# A minibinder for a DUF7793 domain-containing protein

The target, a DUF7793 domain-containing protein from Hymenobacteraceae: MSTFPNSDKDSFLETPYVTMFVREGIYQATFKPLETLDLDIAVATVQDRLNFFKNIAYPCLFDITQVKHTTKEARDYMANEGNQLVLASAMIVSSPMLKMMANFYIMVNKPKNPTRLFTDRESGLDWLRSFRKTI

The starting design, a minibinder of 93 residues: PTLEELLERVRTATLEEMADIMFEALRVLKDILERSKNPDAMLAIIERYFNAITGVLKLRERGYSEEELRELLAKVFEELIAEVREQQAREGQ

The predicted pose of the binder on its target:
């Protein structure tokens, strides 16, 4: 059995904006329906993630299928301070328009880690598995 | 903002501003697509032109000047707006 840092189902957090857990060495966050993901939400969510990580880096899945808009400040924050302890990012989107917006996010913000978008969760998880650190 | 207002902003945009303006344009186009009576046709227009817009913005890595990029972006974006408006007219909007 491969060992991965913190792949326990008991690791779970729900906030007004997001649910998150680590399973099999992959962090998964699902954003709740949001009209706008602004800087305040981005900062709070990153802070919650970092506390949740306890100095362990993970490949990360971010399900933003229910987020309608993001602000420039939130995107800038996520591309910089929001990348701490992120080995790779899989962003899950549900529509061609959201995919185009995500492509612009990547082009404009140039995140520090490998970043890729997917239309289904399992494809994102498959891609992320290669970034896991084994103990 | 309207697509036409965003086009006028492109005509004086810096390199940093061009990408931000196009992101705002995608938000406006998303609302237009949601109201479209023929979303497959409208989406095809948006996808085709945004592939071209992305290509223009990537030319900055190949040594194109800010002025050259602005002119190309304005031309492609203007064509997108014309096609979107023509499609809306076909839909009776």
């Amino acid at each position: 059995m491969s060992t991965f840092p913190n792949s326990d189902k008991d690791s779970f957090l729900e906030t007004p904006y997001v649910t998150m857990f680590v399973r099999e060495g992959i962090y998964q966050a699902t954003f709740k329906p949001l009209e706008t993901l602004d800087l305040d939400i981005a900062v709070a969510t990153v802070q919650d993630r970092l506390n949740f990580f306890k100095n362990i880096a993970y490949p990360c899945l971010f399900d933003i299928t229910q987020v309608k808009h993001t602000t420039k400040e939130a995107r800038d924050y996520m591309a910089n301070e929001g990348n701490q302890l992120v080995l790779a990012s899989a962003m899950i989107v549900s529509s061609p328009m959201l995919k185009m917006m995500a492509n612009f996010y990547i082009m404009v913000n140039k995140p520090k880690n490998p970043t890729r978008l997917f239309t289904d969760r399992e494809s994102g998880l498959d891609w992320l598995r290669s970034f896991r650190k084994t103990i | 903002p309207t697509l036409e207002e965003l086009l006028e902003r492109v005509r004086t945009a810096t390199l940093e501003e061009m990408a931000d303006i196009m992101f705002e344009a995608l938000r406006v186009l998303k609302d237009i697509l949601e109201r479209s009576k023929n979303p497959d046709a409208m989406l095809a227009i948006i996808e085709r032109y945004f592939n071209a817009i992305t290509g223009v913005l990537k030319l900055r890595e190949r040594g194109y000047s800010e002025e050259e990029l602005r002119e190309l972006l304005a031309k492609v974006f203007e064509e997108l707006i014309a096609e979107v408006r023509e499609q809306q007219a076909r839909e009776g909007q």

The site is a largely hydrophobic helical surface of the target that includes Pro96, Met97, Met100, Met101, Phe104, Tyr105, Met107 and Val108. Around it lie the polar Lys68, His69, Lys72, Arg75 and Lys110. The binder faces it with helices 2 and 3. Among the residues discussed here, those numbered up to 61 belong to the binder, and those from 68 upward to the target.

Nothing here has been measured: all structures and effects on binding are a model's predictions. Each step modifies the baseline, meaning the best design so far, and is judged against it.

## Around the target's Phe104

Step 1. Is Phe23→Asn harmful or helpful?

Result: Harmful, according to the prediction. In the starting design, Phe23 on helix 2 rests against the target's Met101 and Phe104. With asparagine there, the binder cannot be placed reliably on the target. A short polar amide is probably a poor replacement for a ring that covers hydrophobic surface. The starting design remains the baseline.

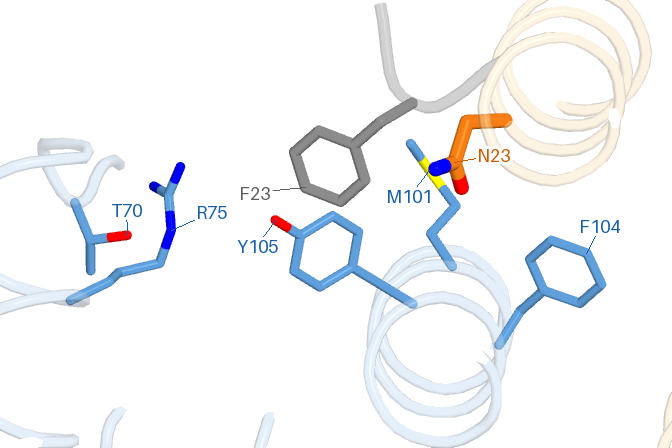
Phe23→Asn, with the old side chain in gray, the new one in orange, and target residues including Met101, Phe104 and Tyr105 in blue. Throughout, dashed lines are the polar contacts of just the one model drawn; the description keeps to bonds found in a majority of the models.

Step 2. True or false: with Phe23→Tyr, the binder no longer binds the target as well as the baseline.

Result: True, it is predicted to bind less well. Tyrosine keeps the ring that meets Met101 and Phe104, yet the modelled complex is again uncertain. Its added hydroxyl may be hard to accommodate here, since burying a polar group without a partner costs energy. Phe23 stays.

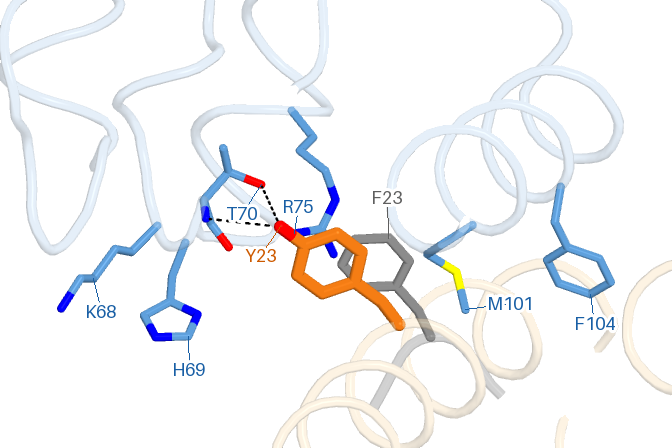
Phe23→Tyr, shown with the target's His69, Arg75, Met101 and Phe104.

Step 3. After Ile53→Glu, does the binder bind the target more or less avidly?

Result: Less avidly, the model suggests. Ile53 on helix 3 only grazes the target's Phe104, but the glutamate variant has no well-defined binding mode. A charge beside a hydrophobic patch is plausibly costly even where the original contact is light. The substitution is dropped.

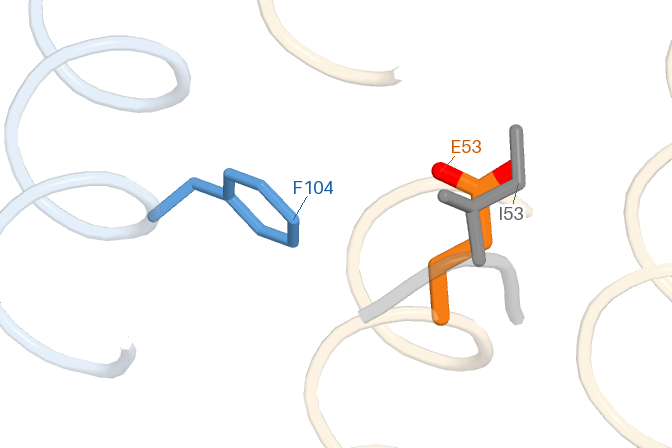
Ile53→Glu beside the target's Phe104.

## The methionine patch and the His69 loop

Step 4. Does the Arg27→Ser + Lys30→Ser variant still hold onto the target as well as before?

Result: Yes, and it is predicted to hold on far better. On helix 2, Arg27 originally lies against the target's Met101, and Lys30 against Met97 and Met101. Ser27 instead forms a hydrogen bond to His69, while Ser30 just brushes the methionines. Elsewhere, Phe23 trades Met101 for Val108, and Lys58 reaches Met107. Removing long, charged side chains from a hydrophobic patch may let the binder seat better, although neither substitution is tested alone. Both enter the baseline.

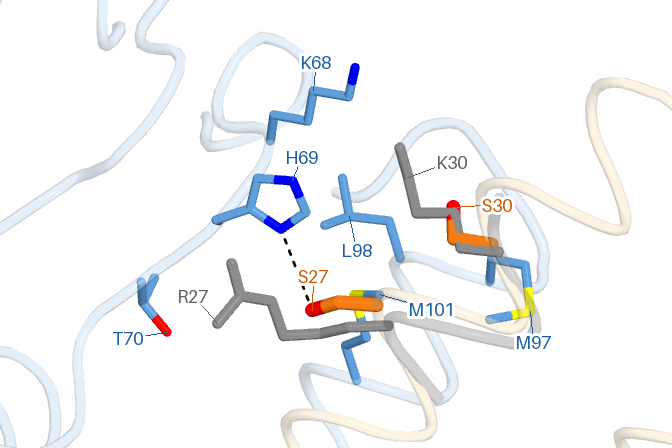
Arg27→Ser + Lys30→Ser, with the target's Lys68, His69, Met97 and Met101.

Step 5. Is Glu16→Asp + Leu43→Ala harmful or helpful?

Result: Very harmful, by the model's estimate. Glu16 on helix 2 forms a salt bridge with the target's Lys72, and Leu43 on helix 3 leans on Pro96. Neither shorter replacement keeps a consistent contact, though Leu26 gains one with Met97. Lost reach is a likely cause, but this pair cannot show which loss matters more. Neither substitution is kept.

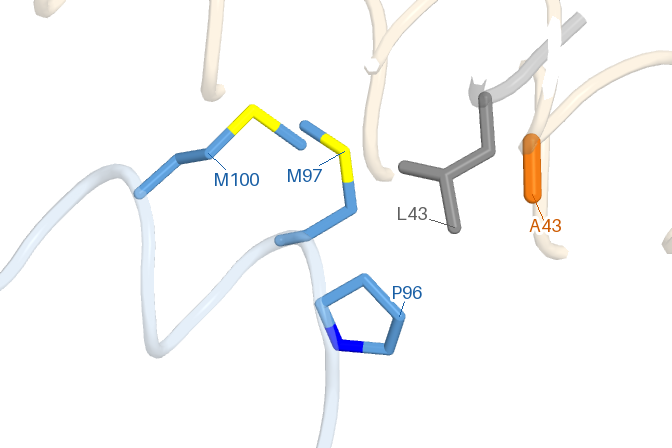
Leu43→Ala near the target's Pro96, Met97 and Met100.

Step 6. True or false: with Leu26→His, the binder no longer binds as well as the baseline.

Result: True, predicted binding is much weaker. Leu26 sits on helix 2 in the middle of the interface, against the target's Met101 and Phe104. With histidine, no convincing complex emerges. Its flat, polar ring presumably fits poorly among these hydrophobic side chains. Leu26 stays.

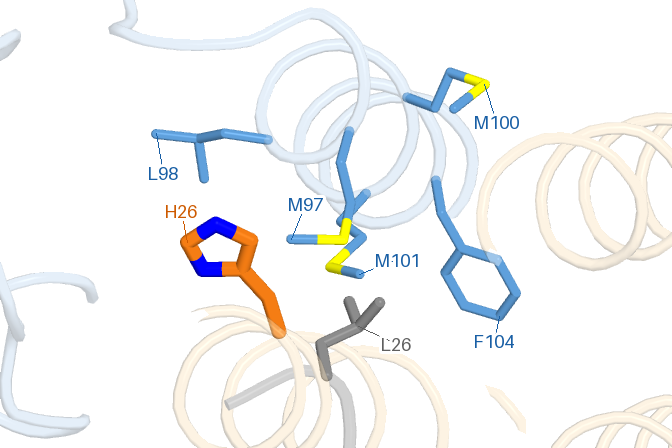
Leu26→His among the target's Met97, Met100, Met101 and Phe104.

Step 7. After Asp31→Leu, does the binder bind more or less avidly?

Result: Much less avidly, as modelled. Asp31 on helix 2 makes only glancing contact with the target's Lys68, and leucine finds no lasting partner. Farther away, Asp20 loses its salt bridge to Lys72, and Phe23 leaves Val108. A negative charge near this positively charged edge may help align the helix, although the light direct contact hardly explains so large an effect. Asp31 is retained.

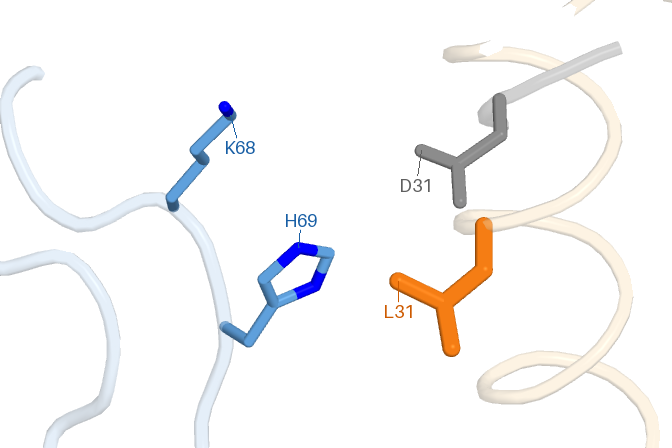
Asp31→Leu beside the target's Lys68 and His69.

Step 8. Does the Ser27→Pro variant still hold onto the target as well as before?

Result: No, it is expected to hold on far less well. Proline lacks the hydroxyl of Ser27, which is hydrogen-bonded to the target's His69, and the binder's placement becomes uncertain. Proline also has no backbone amide hydrogen to donate within a helix, so it may distort helix 2. The baseline is unchanged.

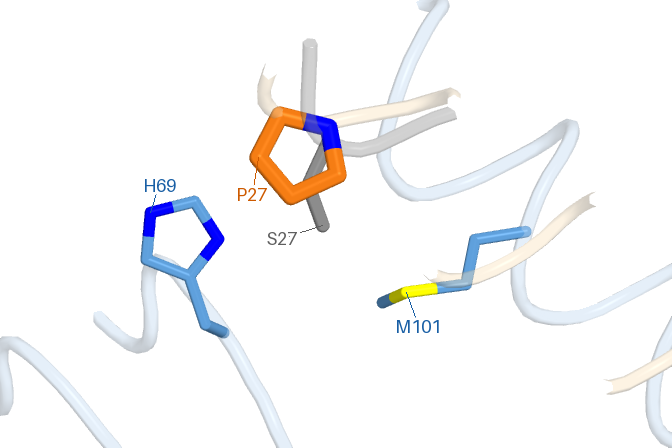
Ser27→Pro with the target's His69 and Met101.

## Across the face of helices 2 and 3

Step 9. Is Asp20→Gln + Ile46→Phe + Phe50→Leu + Leu57→Phe harmful or helpful?

Result: Harmful, the prediction indicates. On helix 2, Gln20 still touches the target's Lys72, but exchanges that salt bridge for a hydrogen bond to Arg75. On helix 3, position 46 keeps Met97 and loses Met100, position 50 moves from Phe104 to Met100, and position 57 keeps Phe104 and Met107. Either the lost charge pair or the lost aromatic contact at position 50 could contribute, but the effects cannot be separated. The set is dropped.

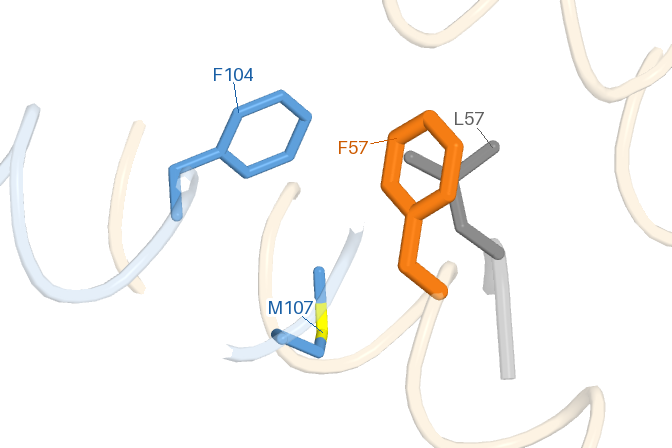
Leu57→Phe beside the target's Phe104 and Met107.

Step 10. True or false: with Ala19→Trp + Asp20→Gln + Leu26→Val + Phe50→Val, the binder no longer matches the baseline's binding.

Result: True, it is computed to bind far less well. In the baseline, Ala19 meets the target's Val108, Asp20 pairs with Lys72, Leu26 covers Met101 and Phe104, and Phe50 also meets Phe104. The variant's complex is too uncertain to show new contacts. Valine is smaller than leucine or phenylalanine and less favorable in a helix, so it may leave gaps, though the bulky tryptophan or lost charge could also matter. None is carried forward.

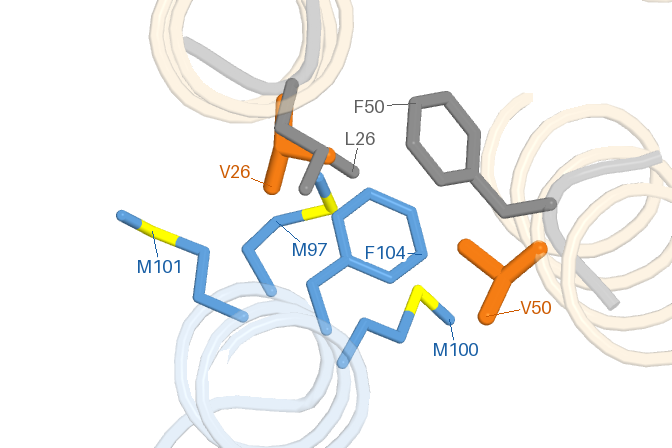
Leu26→Val + Phe50→Val, with the target's Met97, Met100, Met101 and Phe104.

Step 11. After Ala19→Ser + Phe23→Gln + Leu26→Met + Ile46→Arg, does the binder bind more or less avidly?

Result: Far less avidly, the model predicts. The baseline's Phe23 nestles among the target's Arg75, Phe104, Tyr105 and Val108. Ala19 also meets Val108, Leu26 meets Met101 and Phe104, and Ile46 covers Met97 and Met100. No dependable arrangement is found for the variant. Putting serine, glutamine and arginine on this hydrophobic face probably spoils the match, though no single substitution can be blamed. The baseline stands.

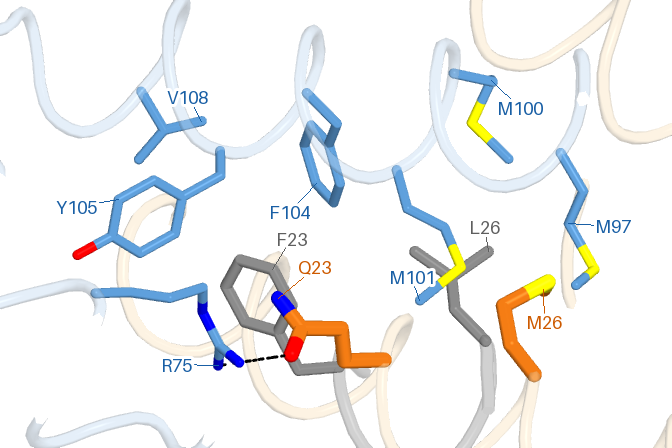
Phe23→Gln + Leu26→Met, with the target's Arg75, Met101, Phe104, Tyr105 and Val108.

Step 12. Does the Met22→Gly variant still hold onto the target as well as before?

Result: Yes, and even better in the prediction. Met22 on helix 2 presses against the target's Phe104, which glycine scarcely reaches. Thr54 on helix 3 now meets that ring, while Leu26 loses contact with it. Glycine usually destabilizes a helix, so the gain suggests that the freed space lets Phe104 settle more comfortably against the binder. Gly22 joins the baseline.

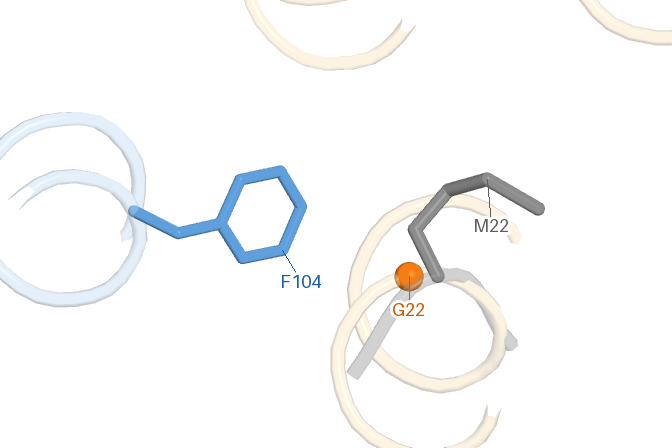
Met22→Gly beside the target's Phe104.

## The rim and the aromatic center

Step 13. Is Asp20→Trp harmful or helpful?

Result: Strongly harmful, as computed. Asp20 lies against the target's Lys72, and with tryptophan the model cannot settle on a bound position. A small acidic residue seems well suited to this positive rim, whereas a large neutral ring removes the attraction and may crowd its neighbors. Asp20 stays.

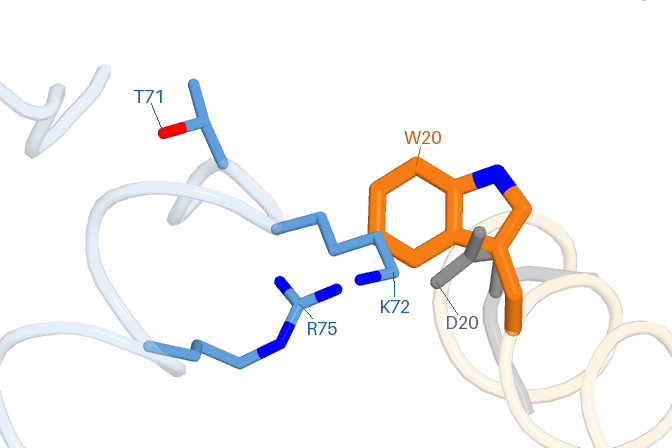
Asp20→Trp near the target's Thr71, Lys72 and Arg75.

Step 14. True or false: with Leu33→Glu + Lys58→Val, the binder no longer binds as well as the baseline.

Result: True, predicted binding weakens. Leu33 on helix 2 rests on the target's Met97, which glutamate only skims. On helix 3, Val58 keeps the lysine's contact with Met107. Leu26 regains Phe104 and Leu43 gains Met97, but Glu16 loses its salt bridge to Lys72, Phe50 leaves Met100, and Thr54 leaves Phe104. A charge beside Met97 is a plausible cause, though it is not isolated. Both substitutions are dropped.

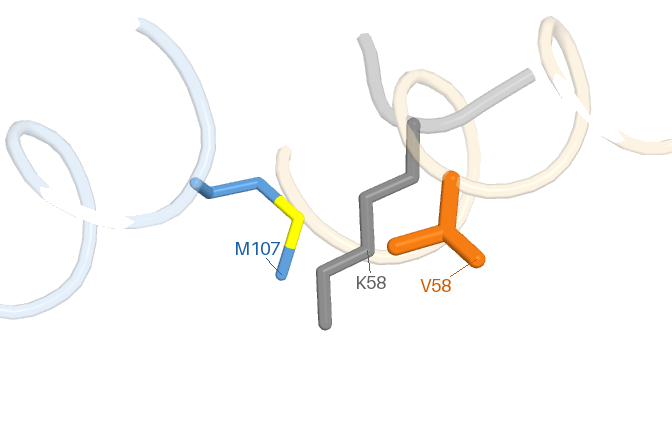
Lys58→Val beside the target's Met107.

Step 15. After Phe50→Ile, does the binder bind more or less avidly?

Result: Much less avidly, according to the model. Phe50 on helix 3 spans the target's Met100 and Phe104, while isoleucine reaches only Met100. Thr54 also loses Phe104. Leu26 gains Met97 and Phe104, and Ser30 gains Met97, apparently without compensating. Hydrophobicity alone seems insufficient at position 50, where the reach of an aromatic ring probably matters. Phe50 is retained.

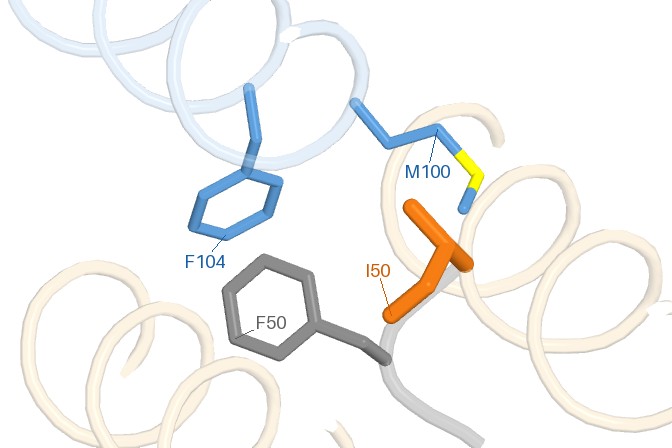
Phe50→Ile with the target's Met100 and Phe104.

Step 16. Does the Phe23→Tyr + Arg60→Trp variant still hold onto the target as well as before?

Result: No, its predicted hold is far weaker. Tyr23 keeps the target's Arg75 and Tyr105 and gains Met101, but loses Phe104 and Val108. On helix 3, replacing Arg60 removes a positive charge close to Lys110, although tryptophan makes no persistent contact. Any relief of repulsion appears to be outweighed. Step 2 points toward the tyrosine, without clearing the tryptophan. Neither is kept.

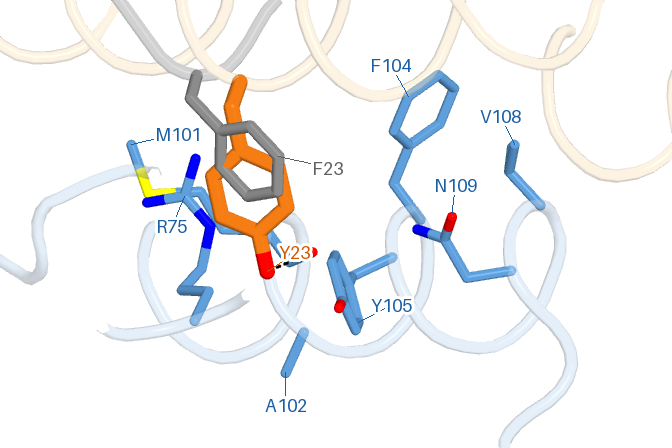
Phe23→Tyr among the target's Arg75, Met101, Phe104, Tyr105 and Val108.

Step 17. Is Glu16→Asn + Ala19→Glu harmful or helpful?

Result: Neither, apparently; predicted binding is about the same. Asn16 gives up the salt bridge with the target's Lys72, Glu19 touches Val108 as alanine does, and Arg60 gains a hydrogen bond to the backbone of Met107. The Glu16 bridge thus looks dispensable or easily offset, which casts suspicion on Leu43→Ala in step 5. The baseline is unchanged.

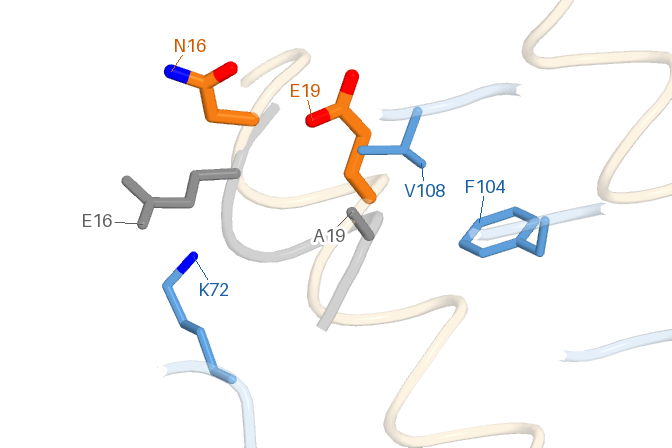
Glu16→Asn + Ala19→Glu, with the target's Lys72, Phe104 and Val108.

Step 18. True or false: with Ala19→Tyr + Ser27→Ala + Phe50→Trp + Leu57→Ala, the binder no longer binds as well as the baseline.

Result: False; it is now predicted to bind better. Tyr19 keeps the contact with the target's Val108, and Ala27 rests against His69 in place of serine's hydrogen bond. Trp50 still spans Met100 and Phe104, while Ala57 gives up Phe104 and only brushes Met107. Glu16 loses its bridge to Lys72, and Thr54 leaves Phe104. The larger side chains at 19 and 50 may cover the surface more fully, with Ala57 making room, but the credit belongs to the combination. All four enter the baseline.

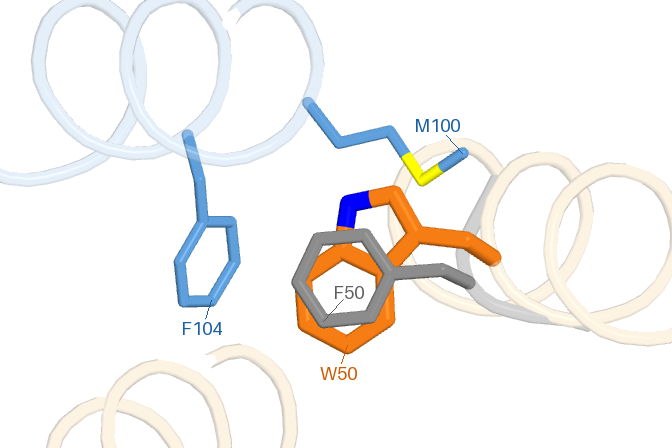
Phe50→Trp with the target's Met100 and Phe104.

Step 19. After Phe23→Trp + Leu29→Gly, does the binder bind more or less avidly?

Result: Far less avidly, by prediction. Phe23 is now surrounded by the target's Arg75, Met101, Phe104, Tyr105 and Val108, while Leu29, also on helix 2, hardly reaches Met97. The variant yields no trustworthy complex. Tryptophan may overfill the pocket, glycine may loosen the helix, or both. Neither substitution is kept.

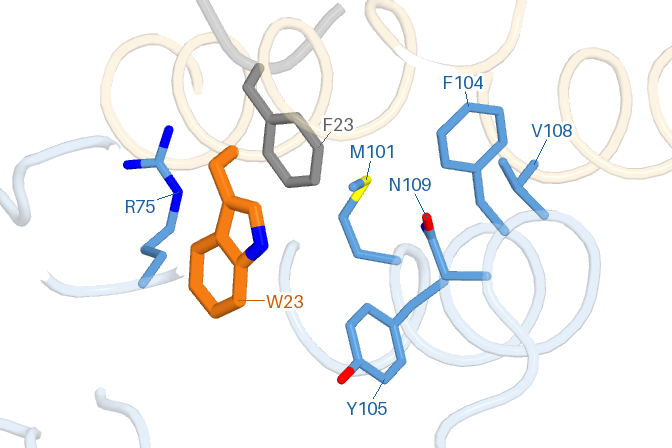
Phe23→Trp among the target's Arg75, Met101, Phe104, Tyr105 and Val108.

## The whole interface

The best design overall is that of step 18, which is predicted to bind far better than the start and has a confidently modelled interface. Relative to the start, it carries Ala19→Tyr + Met22→Gly + Arg27→Ala + Lys30→Ser + Phe50→Trp + Leu57→Ala.

Its sequence: PTLEELLERVRTATLEEMYDIGFEALAVLSDILERSKNPDAMLAIIERYWNAITGVAKLRERGYSEEELRELLAKVFEELIAEVREQQAREGQ

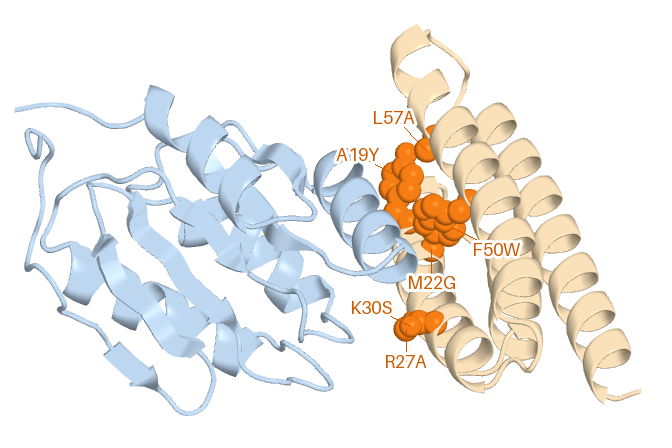
The final complex, with the target in pale blue, the binder in pale orange, and side chains that differ from the start as orange spheres.

The predictions favor a hydrophobic center shaped around the target's Met100, Met101 and Phe104. On the binder, that means phenylalanine at 23, leucine at 26 and a large aromatic residue at 50. Leu33, Leu43 and Ile46 extend the cover toward Pro96 and Met97, and Tyr19 meets Val108, although the evidence for these comes only from combined substitutions.

Beside that center, the predictions favor small side chains: glycine at 22 and, judged in combination, serine or alanine at 27 with serine at 30. At the rim they favor the acidic Asp20 and Asp31, which in the final model form salt bridges with the target's Lys72 and Lys68, respectively. They argue against polar or charged replacements at 23, 26 and 53, smaller aliphatic residues at 50, proline at 27, long basic side chains at 27 and 30 together, and hydrophobic replacements for those two aspartates.